# Minibinder mutations against a RimI-like acetylase

The target is the ribosomal protein S18 acetylase RimI-like enzyme from Granulicella.

Target sequence: MPFDEISLRRATVDDAPALSIVGAGTTLETFAGLVDGQSLLQHCEKNHSVAAYNNYLTTPDTQAWLAVMQPGNAPIGYILVTPPDLPLDDITPDDIELKRIYLFARFQGTGTGRLLMNKAVEIARESRKKRLLLGVNAENEQALSFYYRNGFTKAGVRKFQVGDTLCDDFILAHPL

Starting binder: MTLAEVLERNPEVLEEARRTGDIELLRRRLTALMGREVIIVPPDSDDDDDDDDAKVTVMYFDPDTGEYKGLNIRRKKLRN

Computed backbone of the complex, before any changes:
């Protein structure tokens, strides 16, 4: 086939194992070489476990969506949208966080990344939010470029713990 | 009937879209052949050159499964 057959769907608790694998996989692909490898492993074991995703999928005001491909709906990317947990002085109930957006590099430079971002914005608008927020490692130049192209601007900074490594992050905001 | 099956049965549709660069024509032809609305999701790159490596995503909503389904289509031909 001259095409990659993909689909985008909302995750349910039955998808926690798929999210665990794609979450850990995309995290390693993105941050190997930027963050200490043992810190990445600790982070994945804690934050990309089946239990961690099961907890997100059963939490109110929290959604995950998967991008999958044929054959067999292999997971290739995802988003996770949650209430905000960011150190900004001006957080309100009108804010929502794009906690994770990831897509394996093979599928970047297609419409799939924009489709995932558009879904996150749609979720925020359907929830009647005024601002979509995210945190991003300040050295992740590819992600920063993607977010700036999608209407985000810098709103602050934070320190973010990845295993035993303390990372410098930007906080970005997209007005809705 | 999937978008992949439609393109397999109607190979001239993709060939013409690649030759002309007319993505809207592709969307209209696929919508007609599918009998349902097909949308175009442009690449997430700022690169606006006509590089054959650029890809677009064509999608439709499948009410039977509740999923958005589609294809990532290379603008460049696979043969060469």
């Amino acid at each position: 086939m001259p095409f990659d057959e993909i689909s985008l769907r909302r995750a349910t608790v039955d998808d926690a194992p798929a999210l665990s694998i794609v979450g850990a996989g995309t995290t390693l692909e993105t941050f190997a070489g930027l963050v200490d490898g043992q810190s990445l492993l600790q982070h994945c074991e804690k934050n990309h476990s089946v239990a961690a995703y099961n907890n997100y999928l059963t939490t109110p005001d929290t959604q995950a969506w998967l991008a999958v491909m044929q054959p067999g709906n292999a997971p290739i990317g995802y988003i996770l949208v949650t209430p905000p947990d960011l150190p900004l002085d001006d957080i309100t109930p009108d804010d929502i966080e794009l906690k994770r957006i990831y897509l394996f590099a093979r599928f970047q430079g297609t419409g799939t990344g924009r489709l995932l971002m558009n879904k996150a914005v749609e979720i925020a608008r359907e929830s009647r939010k005024k601002r979509l927020l995210l945190g991003v490692n300040a050295e992740n130049e590819q992600a920063l470029s993607f977010y700036y192209r999608n209407g985000f601007t810098k709103a602050g900074v934070r320190k973010f713990q990845v295993g035993d490594t303390l990372c410098d992050d930007f906080i970005l905001a997209h007005p809705l | 009937m999937t978008l992949a099956e439609v393109l397999e049965r109607n190979p001239e549709v993709l060939e013409e879209a690649r030759r002309t660069g007319d993505i809207e024509l592709l969307r209209r032809r696929l919508t007609a052949l599918m009998g349902r609305e097909v949308i175009i999701v442009p690449p997430d790159s700022d690169d606006d050159d006509d590089d054959d490596d650029a890809k677009v995503t064509v999608m439709y909503f499948d009410p039977d499964t509740g999923e958005y389904k589609g294809l990532n289509i290379r603008r460049k031909k696979l043969r060469n």

All structures and binding effects here are model predictions, so experiments could show something different.

## G70L

This mutant ranks lower than the starting binder. G70 sits in the binder's second strand and hydrogen-bonds, backbone to backbone, with target I6. With leucine there is no reliable pose, perhaps because the paired strands leave little room for a side chain.

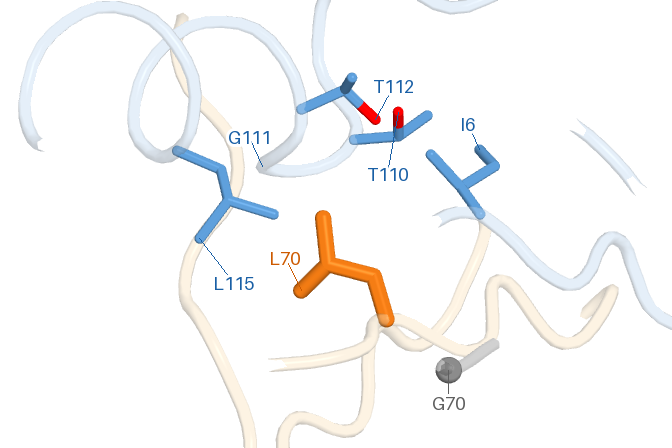
Binder mutation G70L near target I6, T112 and L115, with the old side chain gray, the new one orange and target residues blue. The close-ups each come from a single predicted structure, whose polar contacts are dashed; the discussion ignores those that don't recur across predictions.

## V41A and N72F

Predicted affinity rises, and this mutant becomes the parent sequence. In the second strand, F72 keeps the backbone bond to target D4. It gives up asparagine's hydrogen bond to target T112 but adds packing against target I6, M69 and F107, a hydrophobic patch well suited to a ring. The smaller loop residue A41 still touches target G111 and L115 but loses R114. The ring is the likelier source of the gain, though neither mutation is tested alone.

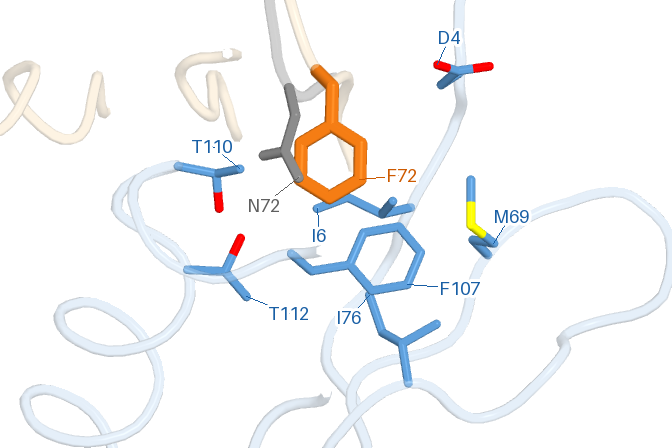
N72F with target I6, M69, F107 and T112.

## F72K

The modelled interaction gets much weaker, with no dependable pose. Lysine removes the ring and would bring a charge among target I6, M69 and F107, where burying it is probably costly.

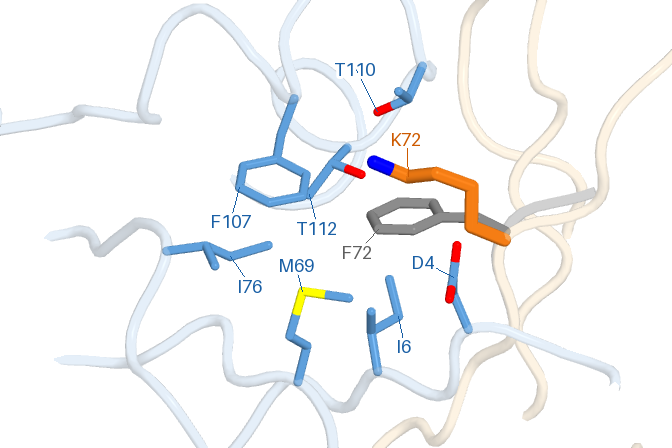
F72K overlaid on the parent's pose, near target I6, M69 and F107.

## Y68F

This is a large predicted loss, and the binder can no longer be placed with confidence. Y68, in the second strand, bonds to the backbone of target L8 and packs against target L8, W65 and K119. Phenylalanine lacks only the hydroxyl, so that group appears important, although the parent's contacts don't show why.

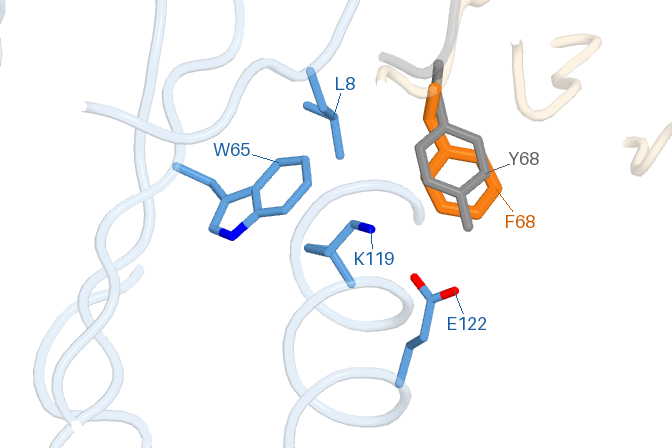
Y68F with target L8, W65, K119 and E122.

## E8W and L71T

The pair ranks far lower and yields no convincing complex. E8, in the first helix, only grazes target F3, while strand residue L71 packs on target F3 and E5. Threonine offers less hydrophobic surface and tryptophan adds considerable bulk, so either could be responsible.

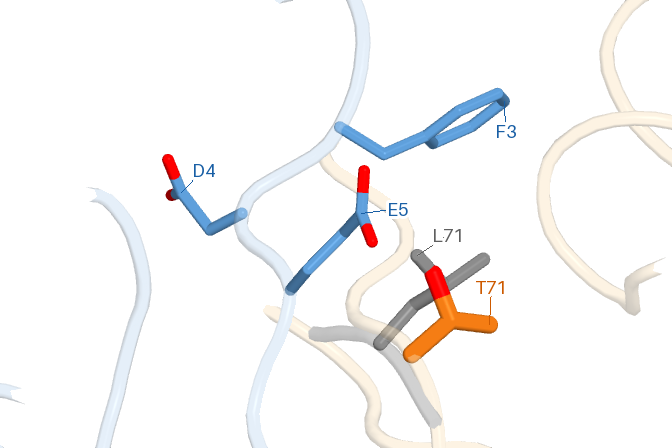
L71T overlaid on the parent's pose, near target F3, D4 and E5.

## K55E and E67S

Predicted affinity falls sharply, leaving the pose uncertain. K55, in the first strand, forms a salt bridge with target D4, which glutamate would turn into repulsion. Serine at 67 also removes a long, acidic side chain that rests against target R9. Both changes plausibly worsen the charge match.

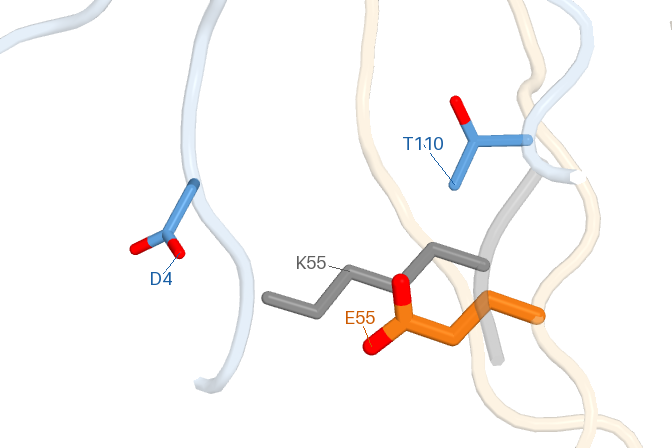
K55E with target D4 and T110.

## R9E and F72P

Together these are predicted to be severely damaging, and no trustworthy pose emerges. Binder R9, in the first helix, has no lasting target contact, so suspicion falls on F72P. Proline removes both the ring and the backbone NH used in strand pairing, endangering the bond to target D4.

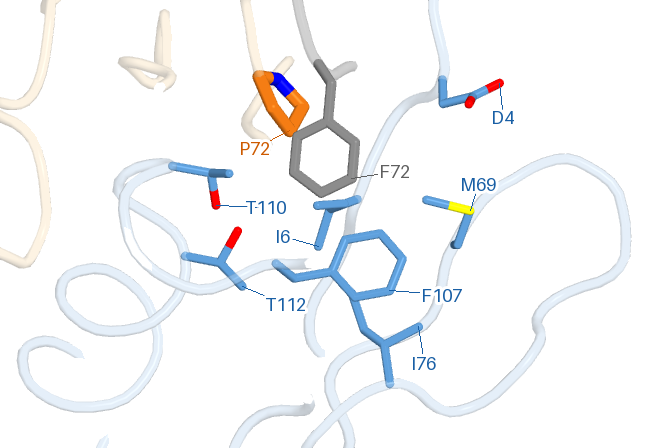
F72P with target D4, I6, M69 and F107.

## E8I, A41Y, T57H and Y68V

This mutant ranks far below the parent sequence, with no settled binding mode. A41 and T57 both lie against target L115, and T57 hydrogen-bonds to target T110 and T112, so larger rings may crowd this surface. Y68V removes the aromatic contact with target W65, while E8I changes a peripheral residue. The individual effects can't be separated.

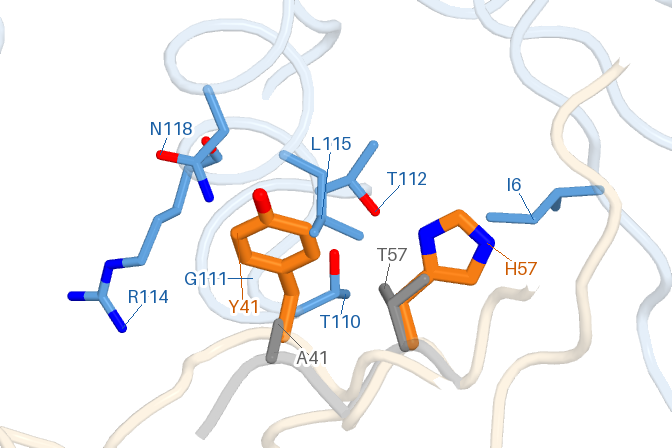
T57H and A41Y overlaid on the parent's pose, near target T110, G111, T112 and L115.

## L71I and R74P

A large predicted gain makes this the new parent sequence. I71 keeps leucine's contacts with target F3 and E5 and adds D4. Position 74, at the end of the second strand, has no steady target contact before or after. These small differences hardly explain the result. Isoleucine's preference for strands or proline's rigidity might steady the binder.

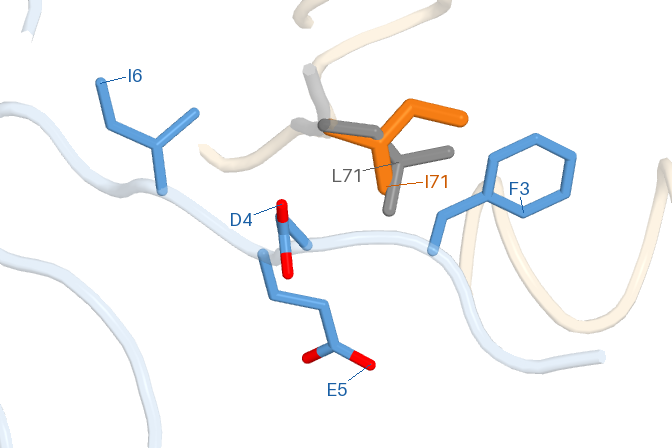
L71I with target F3, D4, E5 and I6.

## T57V

The modelled interaction gets stronger, so V57 is carried forward. This first-strand residue loses its side-chain hydrogen bond to the backbone of target T110 but keeps the backbone-to-backbone one, and now packs on target G111 as well as L115. Valine has nearly threonine's shape, which suggests that the site prefers a compact nonpolar group. Binder R75 also gains a hydrogen bond to the backbone of target G109.

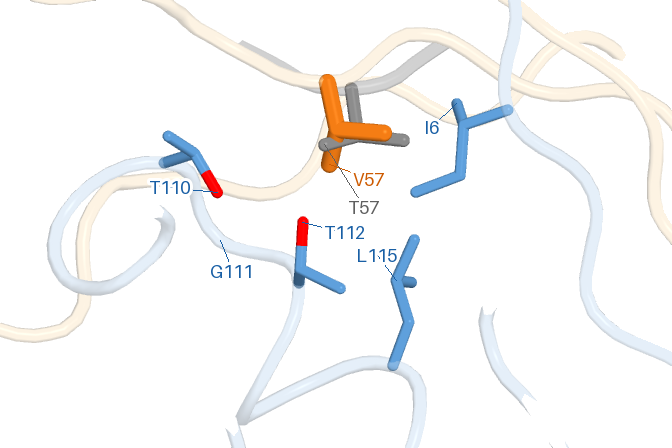
T57V with target I6, T110, G111 and L115.

## D44N, D48V, V57K and Y68F

Predicted affinity drops steeply, and the pose becomes unreliable. Y68F was already damaging alone, and V57K puts a charge against target G111 and L115. The other two mutations remove acids from position 44, whose backbone bonds to target R149, and position 48, which brushes target G109. Their own effects remain unknown.

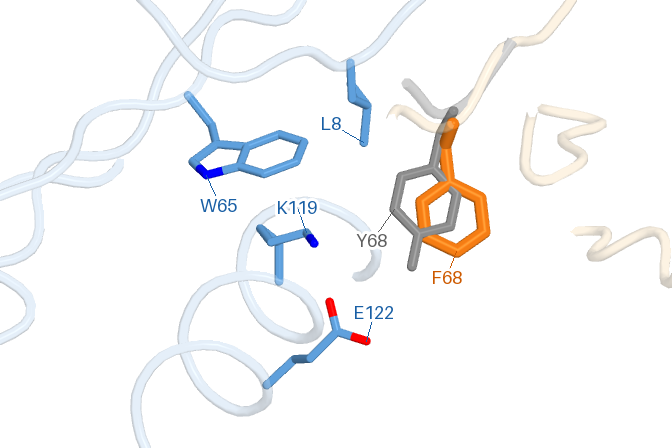
Y68F overlaid on the parent's pose, near target L8, W65 and K119.

## A41V and I71L

Restoring these starting residues is predicted to be tolerated, with no clear change, and the parent sequence stays. V41 regains target R114, while L71 loses target D4. Unless their effects cancel, this hints that N72F and R74P drove the earlier paired gains.

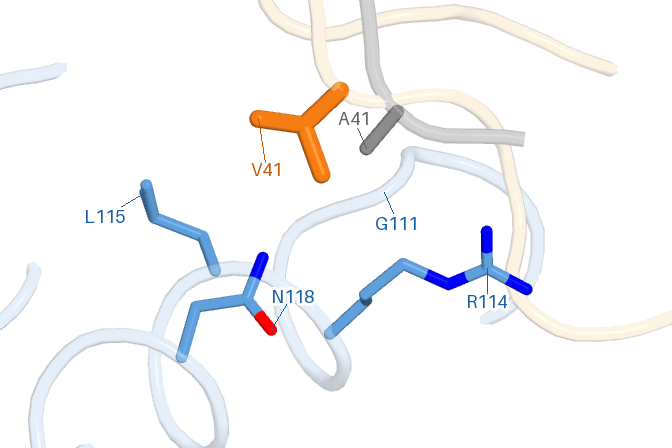
A41V with target G111, R114 and L115.

## A4Q, D44E, E67D and K69Y

This combination is predicted to be advantageous and becomes the parent sequence. Like the aspartate before it, loop residue E44 bonds through its backbone to target R149. Its longer side chain also reaches the backbone of target G109 through G113, and it packs on F146. That glycine-rich loop leads into a helix, where exposed NH groups make a natural site for a carboxylate.

In the first helix, Q4 replaces alanine's glancing contact with packing on target P2 and F3 and a hydrogen bond to the F3 backbone. Y69 rests on target S7 more fully than lysine did, and D67 stays against target R9. Binder Y68 gains a hydrogen bond to target E122, suggesting a role for its hydroxyl. E44 makes the most striking change, but it is not tested alone.

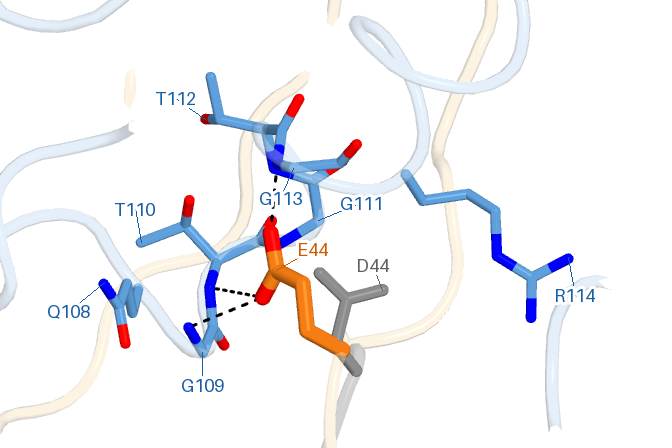
D44E with the target segment from Q108 to R114.

## V56Y and I71F

The mutant ranks much lower and has no well-defined pose. V56, in the first strand, only skims target T110, and I71 packs on target F3. Aromatic rings may be too large here, either for the interface or for the binder's own fold.

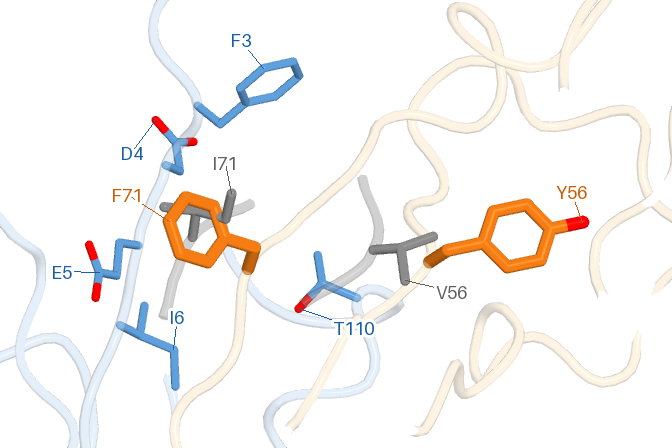
I71F and V56Y with target F3, E5 and T110.

## Q4E and D67M

The modelled interaction weakens. E4 keeps glutamine's contacts but places a negative charge close to target E5. M67 still packs on target R9 but no longer offers it an opposite charge, and binder Y69 loses target S7. Poorer electrostatics is a reasonable explanation at either mutated site.

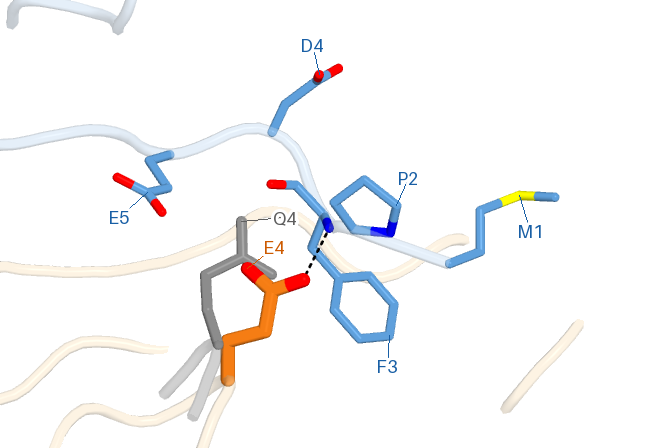
Q4E with target P2, F3 and E5.

## Q4R and I71L

Predicted affinity holds about level, so neither mutation is kept. R4 gains a salt bridge with target E5 and touches M1, but gives up glutamine's contacts with target P2 and F3, which may be an even trade. L71 packs on target F3 and E5, and again appears interchangeable with isoleucine.

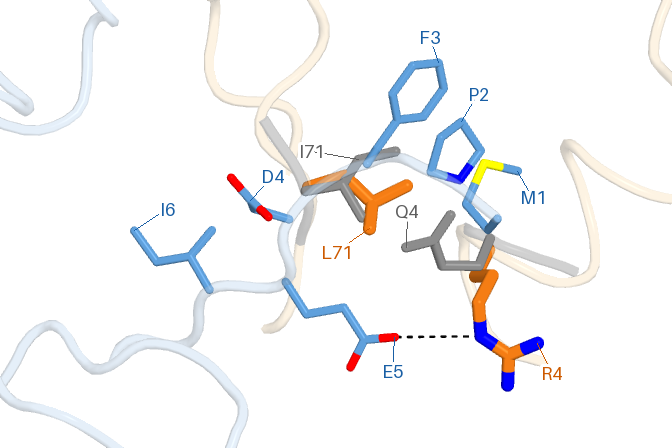
Q4R and I71L with target M1, P2, F3 and E5.

## I39L

The ranking is essentially unchanged, and I39 stays. Either side chain at this loop position makes only marginal contact with target L115, so a similar hydrophobic residue probably has little to alter.

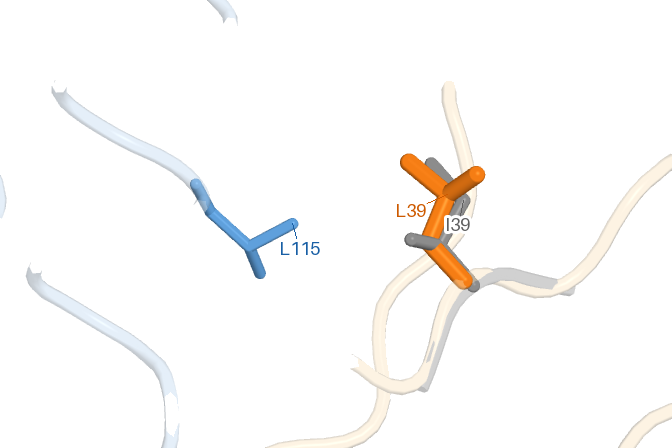
I39L with target L115.

## R75K

This mutation is predicted to be neutral and is not carried forward. Lysine keeps the loop's positive charge but loses arginine's hydrogen bond to the backbone of target G109, suggesting that the bond contributes little.

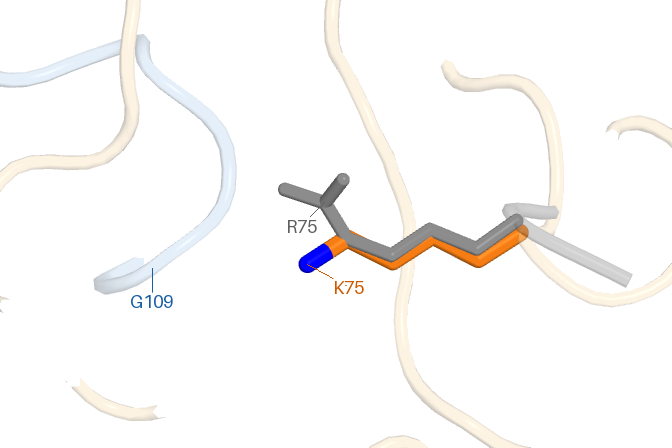
R75K with target G109.

## The resulting design

The best design carries A4Q, V41A, D44E, T57V, E67D, K69Y, L71I, N72F and R74P. It ranks far higher than the starting binder, and its interface is predicted with confidence.

Final binder: MTLQEVLERNPEVLEEARRTGDIELLRRRLTALMGREVIIAPPESDDDDDDDDAKVVVMYFDPDTGDYYGIFIPRKKLRN

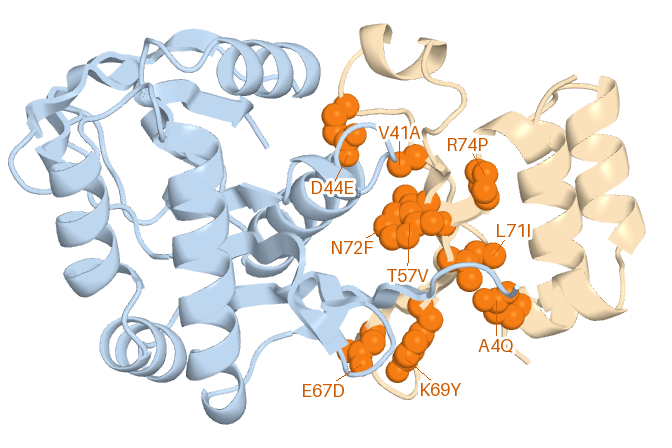
The final complex, with the target pale blue, the binder pale orange and side chains that differ from the start as orange spheres.

## What this target wants

The predictions favor a binder strand that pairs with the target's N-terminal segment, linking binder Y68, G70 and F72 to the backbones of target L8, I6 and D4. Position 72 suits an aromatic ring against target I6, M69 and F107. Position 70 does better as glycine than leucine, and 68 needs tyrosine, hydroxyl included, beside target W65, K119 and E122. Isoleucine or leucine serves at 71, against target F3.

Around the target's glycine-rich loop, the models favor compact, nonpolar valine at binder 57 and accept alanine or valine at 41. With less certainty, since these were changed only in combinations, they favor glutamate at 44, proline at 74, glutamine or arginine at 4, lysine at 55 near target D4, and an acid at 67 near target R9.

The predictions argue against lysine or proline at binder 72 and against replacing Y68. Acids facing target D4 or E5, and bulky rings at binder 41, 56, 57 or 71, also look risky, though they appear only alongside other mutations.